Mutational analysis of a nanobody against a Parageobacillus toebii acylglycerol kinase family protein

The site on this acylglycerol kinase family protein from Parageobacillus toebii mixed nonpolar side chains with polar groups across helices, strands and loops. The chemical problem was to cover the former without stripping the latter of hydrogen-bond partners. All structures and binding effects described here were computed, not measured.

Target sequence: MKLYFIVNPAAKNGRCKKVWKRLEKVLRQKHISYEVFFTEKQGDGKRIARQIIESTSETAAIIAIGGNGTVHEIANGVFPFKHGIVGNIPAGTGNDFSRGIRIPNHPRK

Starting nanobody sequence: QVQLQESGGGSVQPGGSLTLSCAASGYTSSILAMGWFRQAPGKENEGVAAIDIRYGDTTYADSVKGRFTISRDNAKDTVYLRMNSLKPEDTAIYYCASLDFSEGGLFASKYWGQGTQVTVSS

Predicted complex (target, then binder):
Amino acid sequence: MKLYFIVNPAAKNGRCKKVWKRLEKVLRQKHISYEVFFTEKQGDGKRIARQIIESTSETAAIIAIGGNGTVHEIANGVFPFKHGIVGNIPAGTGNDFSRGIRIPNHPRK
Amino acid sequence: QVQLQESGGGSVQPGGSLTLSCAASGYTSSILAMGWFRQAPGKENEGVAAIDIRYGDTTYADSVKGRFTISRDNAKDTVYLRMNSLKPEDTAIYYCASLDFSEGGLFASKYWGQGTQVTVSS
């Protein structure tokens, strides 16, 4: 499973940028491999998520840091693809990432 | 907990049309997206179309672009898949699915309906 982060650094009056900086420090300390992308305008979340999911056949966890708009854009870009998992880290709960990863069941696959 | 109920499947001739519907019930307030997947005999499950519940953006598999349209009833948690110009290759069980951040998770979960059969044959 590969980790990807899509961050809107302006969201929540810059709070999402701070959440990302704290999280990145933890990821590096734990030697966790990831890629990160930053949005600049509405629609970037869908475009970036689609580019990610089309570039690999491996399971991709694509995690929003940017509020409801960002997570909805990512969800729409990823949802029809079987190997995409959508995550969200709210600005006020950035350290909840350590709670572990739960992969949805696929009863028909 | 989200429950999904599909309807509208059936048999049609090539070139025909069908409209599938999917009603969501239960705890629906956190649904991010709804959409359709299909599984043909002997094939893997594949995504067909999706719609973002808040903003209405749509996504389609390349094999159905221009022929299928996903839409949502703004008043209800119901989505539709209008399927035009149907081909034998579209024969499959069609599953409604929802994507939702239910209780306690950082990652969204998928919820699935029971499926509805679509058959396209002469």

Residues were numbered sequentially along each chain, not by an antibody scheme. All mutations were in the nanobody, and each variant was built on the running best. Initially this was the starting design, which had no reliable placement on the target.

The first variant, F107Y, added a hydroxyl to a CDR3 ring with no established contacts. It was predicted to impair binding and was dropped. Placement remained uncertain, leaving no structural explanation.

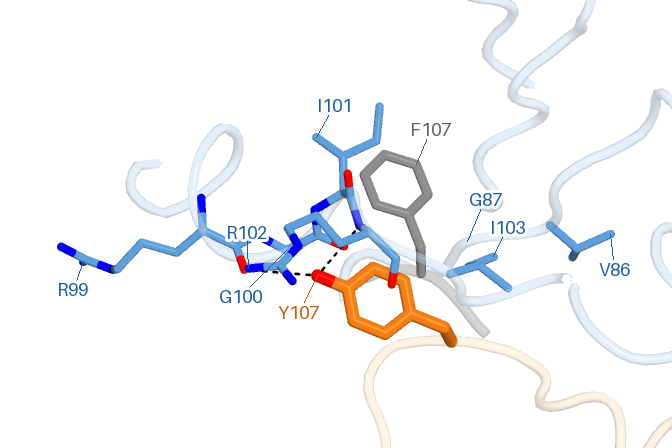
F107Y with target V86, G87 and G100, showing the old side chain in gray, the new in orange and target residues in blue. These views use one predicted model apiece and draw its polar contacts as dashes; a bond that most other predictions lack is treated as absent in the text.

A33D/A97F replaced alanines in CDR1 and CDR3, neither with a known partner. This pair was also predicted to impair binding. No dependable complex emerged to show why.

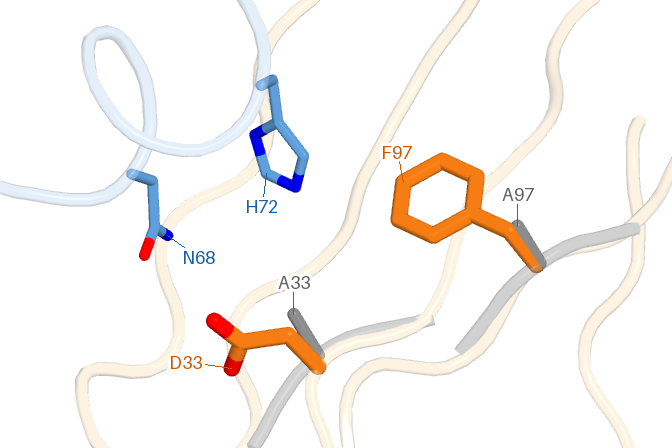
A33D/A97F with target N68 and H72, the old binder laid onto the new pose.

K110R exchanged a CDR3 lysine, likewise without defined contacts, for arginine. It was predicted to improve binding greatly and became the running best. The nanobody now had a credible position, with R110 lying against target F79 and hydrogen bonding to the backbone of target F79 and F81. Since the charge was unchanged, the gain probably came from the reach and hydrogen-bonding geometry of the guanidinium group.

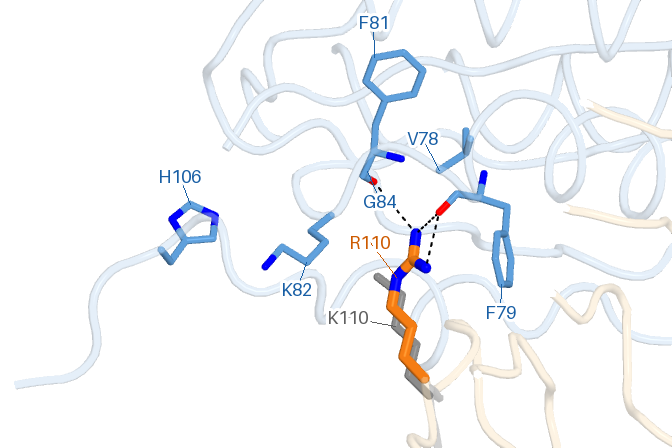
K110R with target F79, F81 and K82.

G35T/A108I altered a CDR1 glycine that grazed target F79 and a CDR3 alanine whose backbone hydrogen bonded to that of target V86. The prediction was a large impairment of binding. The complex became uncertain, perhaps because a branched side chain was too bulky at one or both positions.

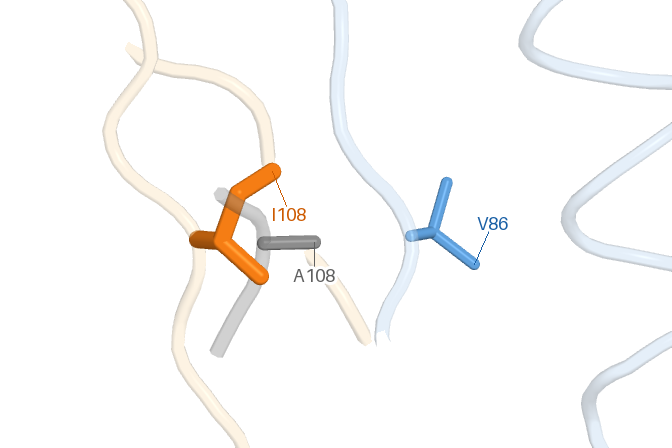
A108I with target V86, the variant laid onto the earlier design's pose.

In CDR3, L99N/F107P replaced a leucine resting on target A75, F79 and V86 and a phenylalanine against target I63, I85, G87 and I103. Together they were predicted to impair binding severely. No reliable placement remained; lost nonpolar surface or the backbone constraint of proline could have been responsible.

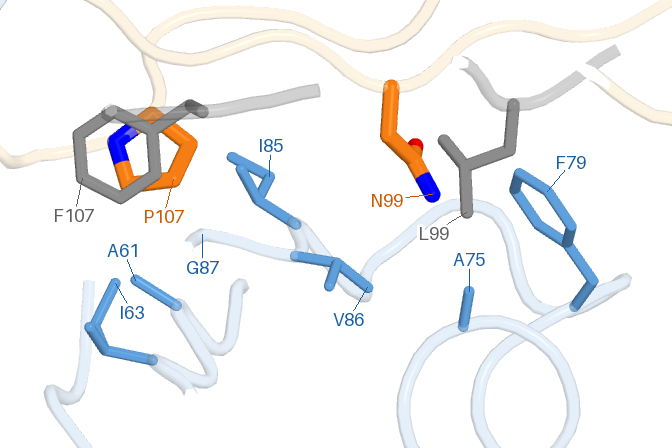
L99N/F107P with target I63, A75, F79, I85 and V86.

F107V changed only the ring that met target I63, I85, G87 and I103. This too was predicted to impair binding greatly. Valine merely brushed target I85, V86, G87 and G100, suggesting that it was too short to fill the space.

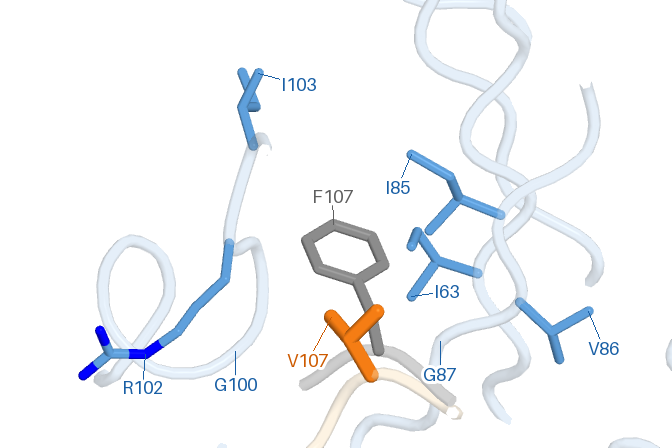
F107V with target I63, I85, G87 and I103.

S98D/F101Y involved a CDR3 serine in slight contact with target F79 and a phenylalanine against target V71 and N88. Predicted binding was strongly impaired, and the nanobody could not be placed with confidence. Burying a new charge or hydroxyl may have been costly, but the mutations were not separated.

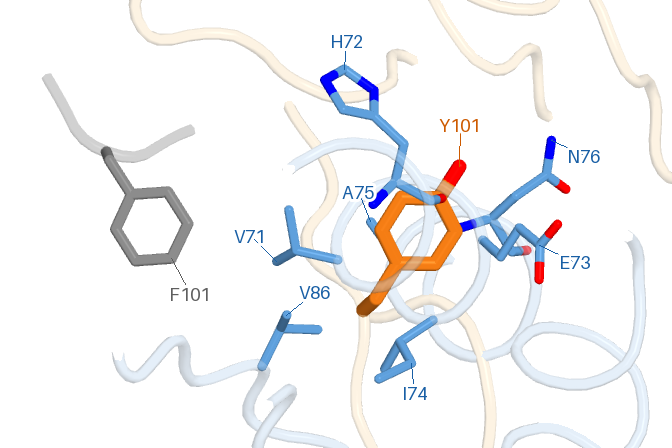
F101Y with target V71, A75 and V86, the variant laid onto the earlier design's pose.

A33Y/R110Y changed two residues touching target F79, with the arginine also bonded to the backbone of target F79 and F81. The variant was predicted to impair binding sharply and gave no trustworthy complex. Crowding at position 33 and loss of the guanidinium were both plausible causes.

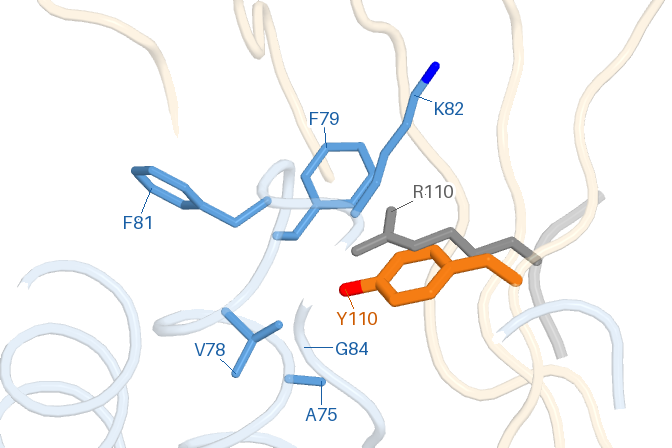
R110Y with target F79, F81 and K82.

F107W enlarged the ring lying against target I63, I85, G87 and I103. A large impairment of binding was predicted, with no secure placement. Alongside the valine result, this suggested a narrow size window at position 107.

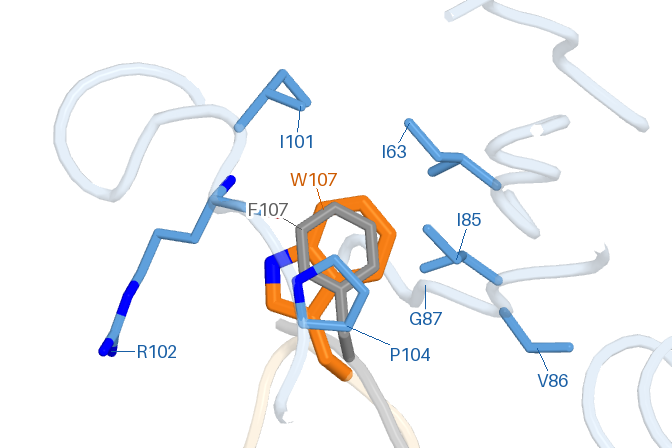
F107W with target I63, I85, G87 and P104.

A97E/R110N replaced an alanine at the edge of target F79 and the arginine bonded to the backbone of target F79 and F81. The pair was predicted to impair binding heavily and left the complex undefined. Asparagine may have been too short to reach that backbone, or glutamate poorly suited to an aromatic neighbor.

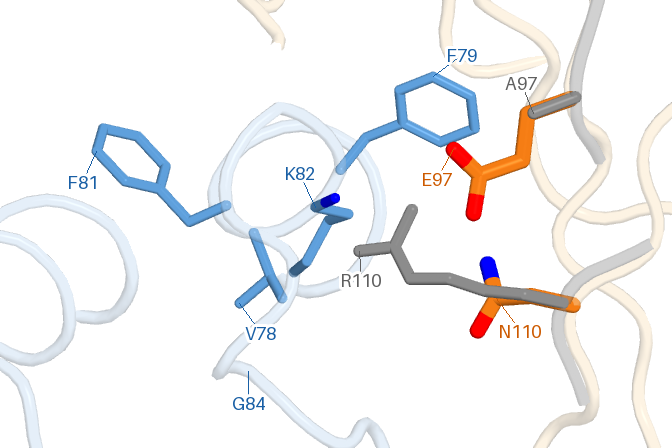
A97E/R110N with target F79 and F81, the variant laid onto the earlier design's pose.

F107Y/A108I modified the ring beside target I63, I85, G87 and I103 and the alanine paired with the backbone of target V86. Again binding was predicted to be greatly impaired, and placement was unreliable. Both variants containing A108I had fared badly, hinting that it disturbed strand pairing, although neither isolated it.

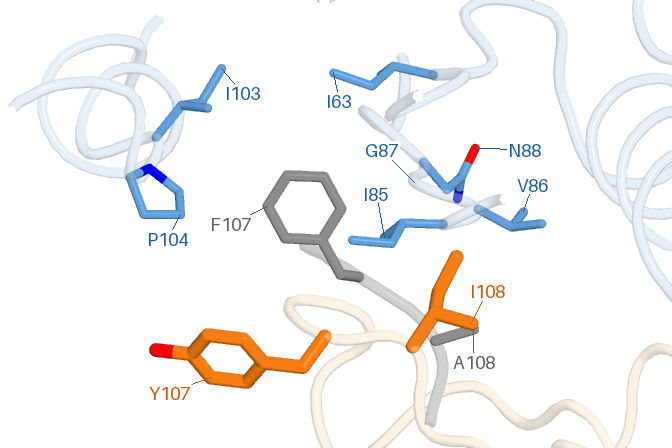
F107Y/A108I with target I85, V86 and G87, the variant laid onto the earlier design's pose.

In CDR2, A50H/R54N replaced an alanine against target F79 and an arginine against target H72. The combination was predicted to improve binding and was carried forward with K110R. H50 hydrogen bonded to the backbone of target N76 and contacted target N76, F79 and P80, while N54 touched and hydrogen bonded to target H72. Nanobody D52 gained hydrogen bonds to target N76, and nanobody F107 reached target P104. A closer polar fit to the helix probably helped, though neither mutation could be credited alone.

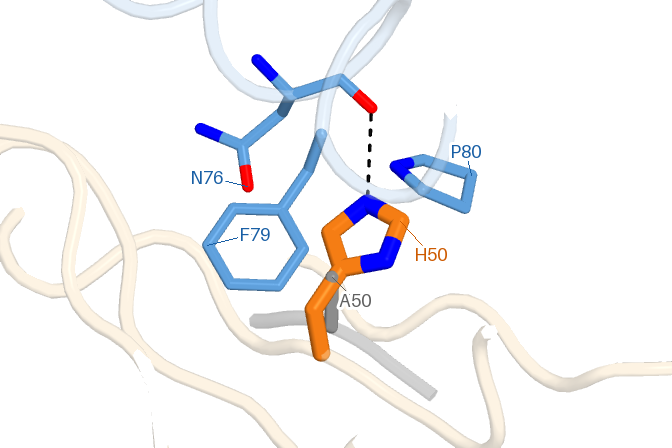
A50H with target N76, F79 and P80.

I31Y/L106Q changed a CDR1 isoleucine that skimmed target H72 and a CDR3 leucine whose backbone paired with that of target N88. It was predicted to impair binding. Both contacts survived, but target H72 lost its hydrogen bonds with nanobody L32 and N54, suggesting an indirect disturbance.

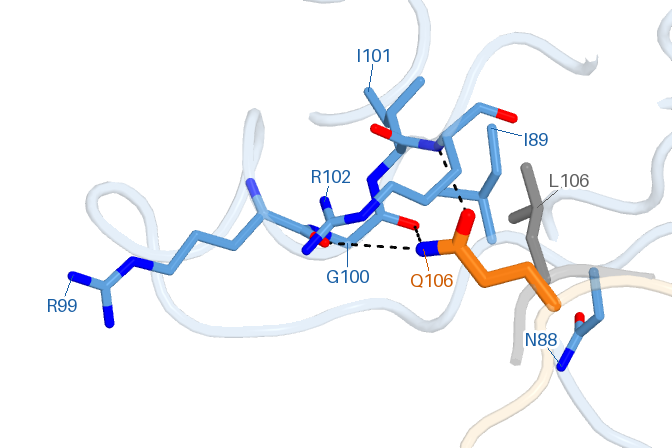
L106Q with target N88, I89 and G100.

H50W enlarged the histidine that bonded to the backbone of target N76 and lay against target N76, F79 and P80. Predicted binding was essentially unchanged, so histidine stayed. Tryptophan made the same contacts, presumably because it also offered a flat ring with an NH donor.

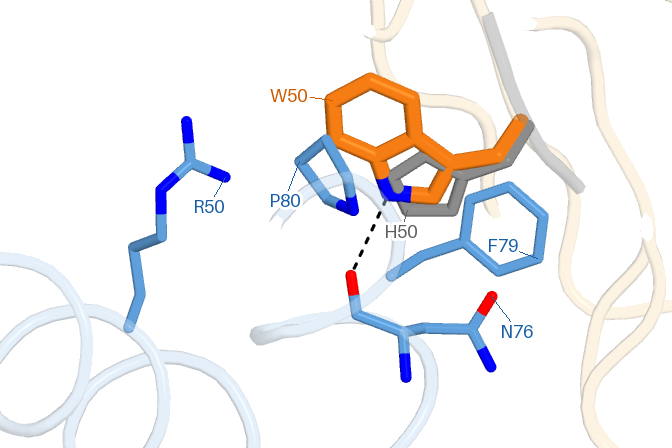
H50W with target R50, N76, F79 and P80.

L99M/F101W altered the leucine on target A75, F79 and V86 and the phenylalanine on target V71 and N88. These mutations were predicted to impair binding greatly. Methionine kept the same partners, but W101 left target V71 for G87 while retaining N88. Nanobody L32 and D52 lost contacts with target H72, and nanobody D57 lost its salt bridge to target K46. The larger ring may have shifted the interface, a cost evidently not offset by a new hydrogen bond from nanobody R110 to the backbone of target G84.

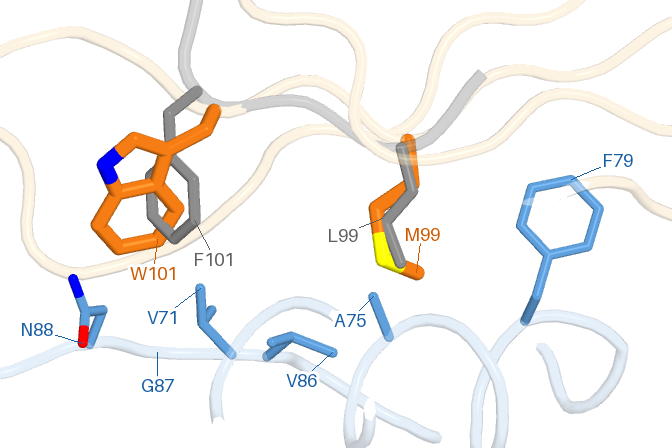
L99M/F101W with target V71, F79, G87 and N88.

R110Y alone replaced the arginine, which in this running best bonded to the backbone of target F79. It was predicted to impair binding severely. Tyrosine lay against target F79, F81 and K82 and bonded to the F81 backbone, but nanobody L32, N45 and H50 lost contacts with target H72, K82 and N76, respectively. The added local packing apparently came at the expense of the wider fit.

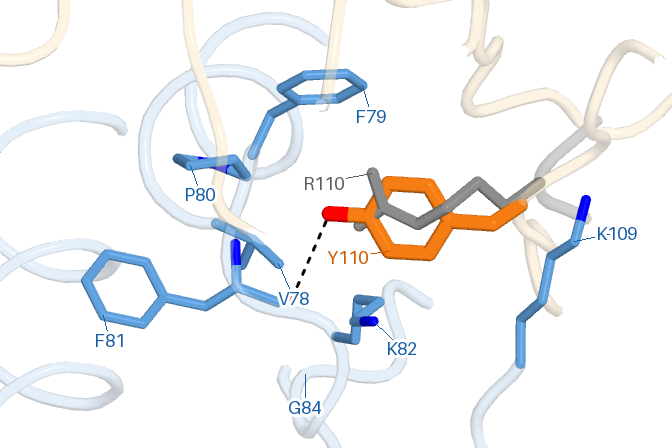
R110Y with target F79, P80, F81 and K82.

A33V/F107Y changed the alanine on target F79 and the ring now against target I63, I85, G87 and P104. The variant was predicted to improve binding and became the running best. V33 extended its contacts to target A75 and N76, Y107 added target A61 and G100, and nanobody A97 settled against target F79. Nanobody L32 lost contact with target V71, and backbone hydrogen bonds from nanobody L32 and D52 disappeared. Fuller packing probably outweighed these losses. Because F107Y had been unfavorable earlier, either its effect depended on context or A33V compensated for it.

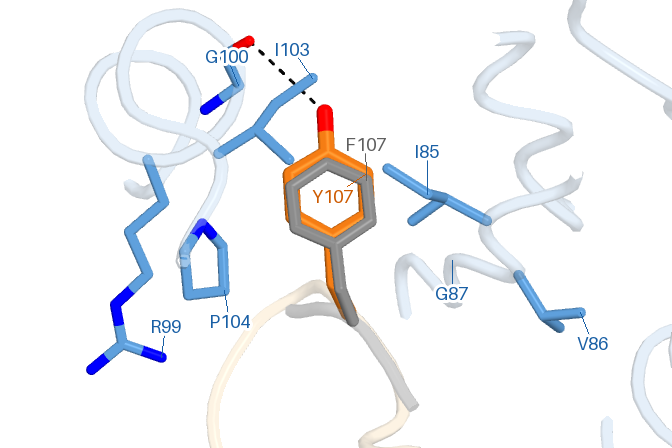
F107Y with target I85, G87, G100 and P104.

H50W/N54E replaced the histidine contacting target N76, F79 and P80 and the asparagine resting on target H72. Little change in binding was predicted, and the pair was not kept. W50 reproduced the histidine's interactions, whereas E54 scarcely reached target H72, suggesting that close contact from position 54 was dispensable here.

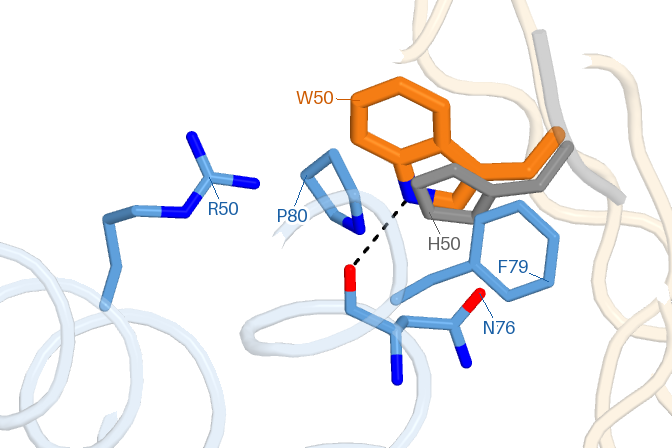
H50W with target N76, F79 and P80.

The best design overall carried A33V/A50H/R54N/F107Y/K110R. It had a confidently modelled interface and was predicted to bind far better than the starting nanobody.

Final sequence: QVQLQESGGGSVQPGGSLTLSCAASGYTSSILVMGWFRQAPGKENEGVAHIDINYGDTTYADSVKGRFTISRDNAKDTVYLRMNSLKPEDTAIYYCASLDFSEGGLYASRYWGQGTQVTVSS

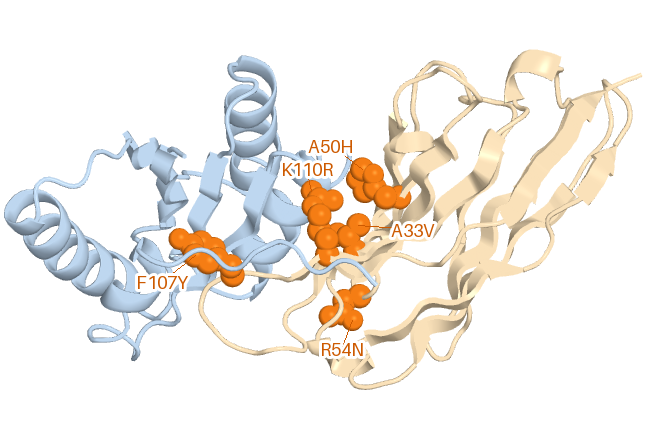
The final complex, with the target in pale blue, the binder in pale orange and side chains differing from the start as orange spheres.

Taken together, the predictions favored a binder that surrounded target F79 with nonpolar side chains, here V33, A97, L99 and framework F37, and placed arginine at position 110 to hydrogen bond to the adjoining target backbone. K110R was the only improvement isolated to a single mutation. In CDR3, they favored backbone pairing of positions 106 and 108 with target N88 and V86, phenylalanine at 101, and a single six-membered aromatic ring at 107, with tyrosine succeeding only alongside A33V. In CDR2, histidine or tryptophan at 50 supplied a ring and a donor for the backbone of target N76, while D52 hydrogen bonded to target H72 and N76.

The predictions disfavored valine or tryptophan at binder position 107 and tyrosine at 110. With less certainty, since the evidence came from paired mutations, they also argued against acidic or bulky residues at 33 and 97, aspartate at 98, asparagine at 99, branching at 35 and 108, and larger side chains at 101.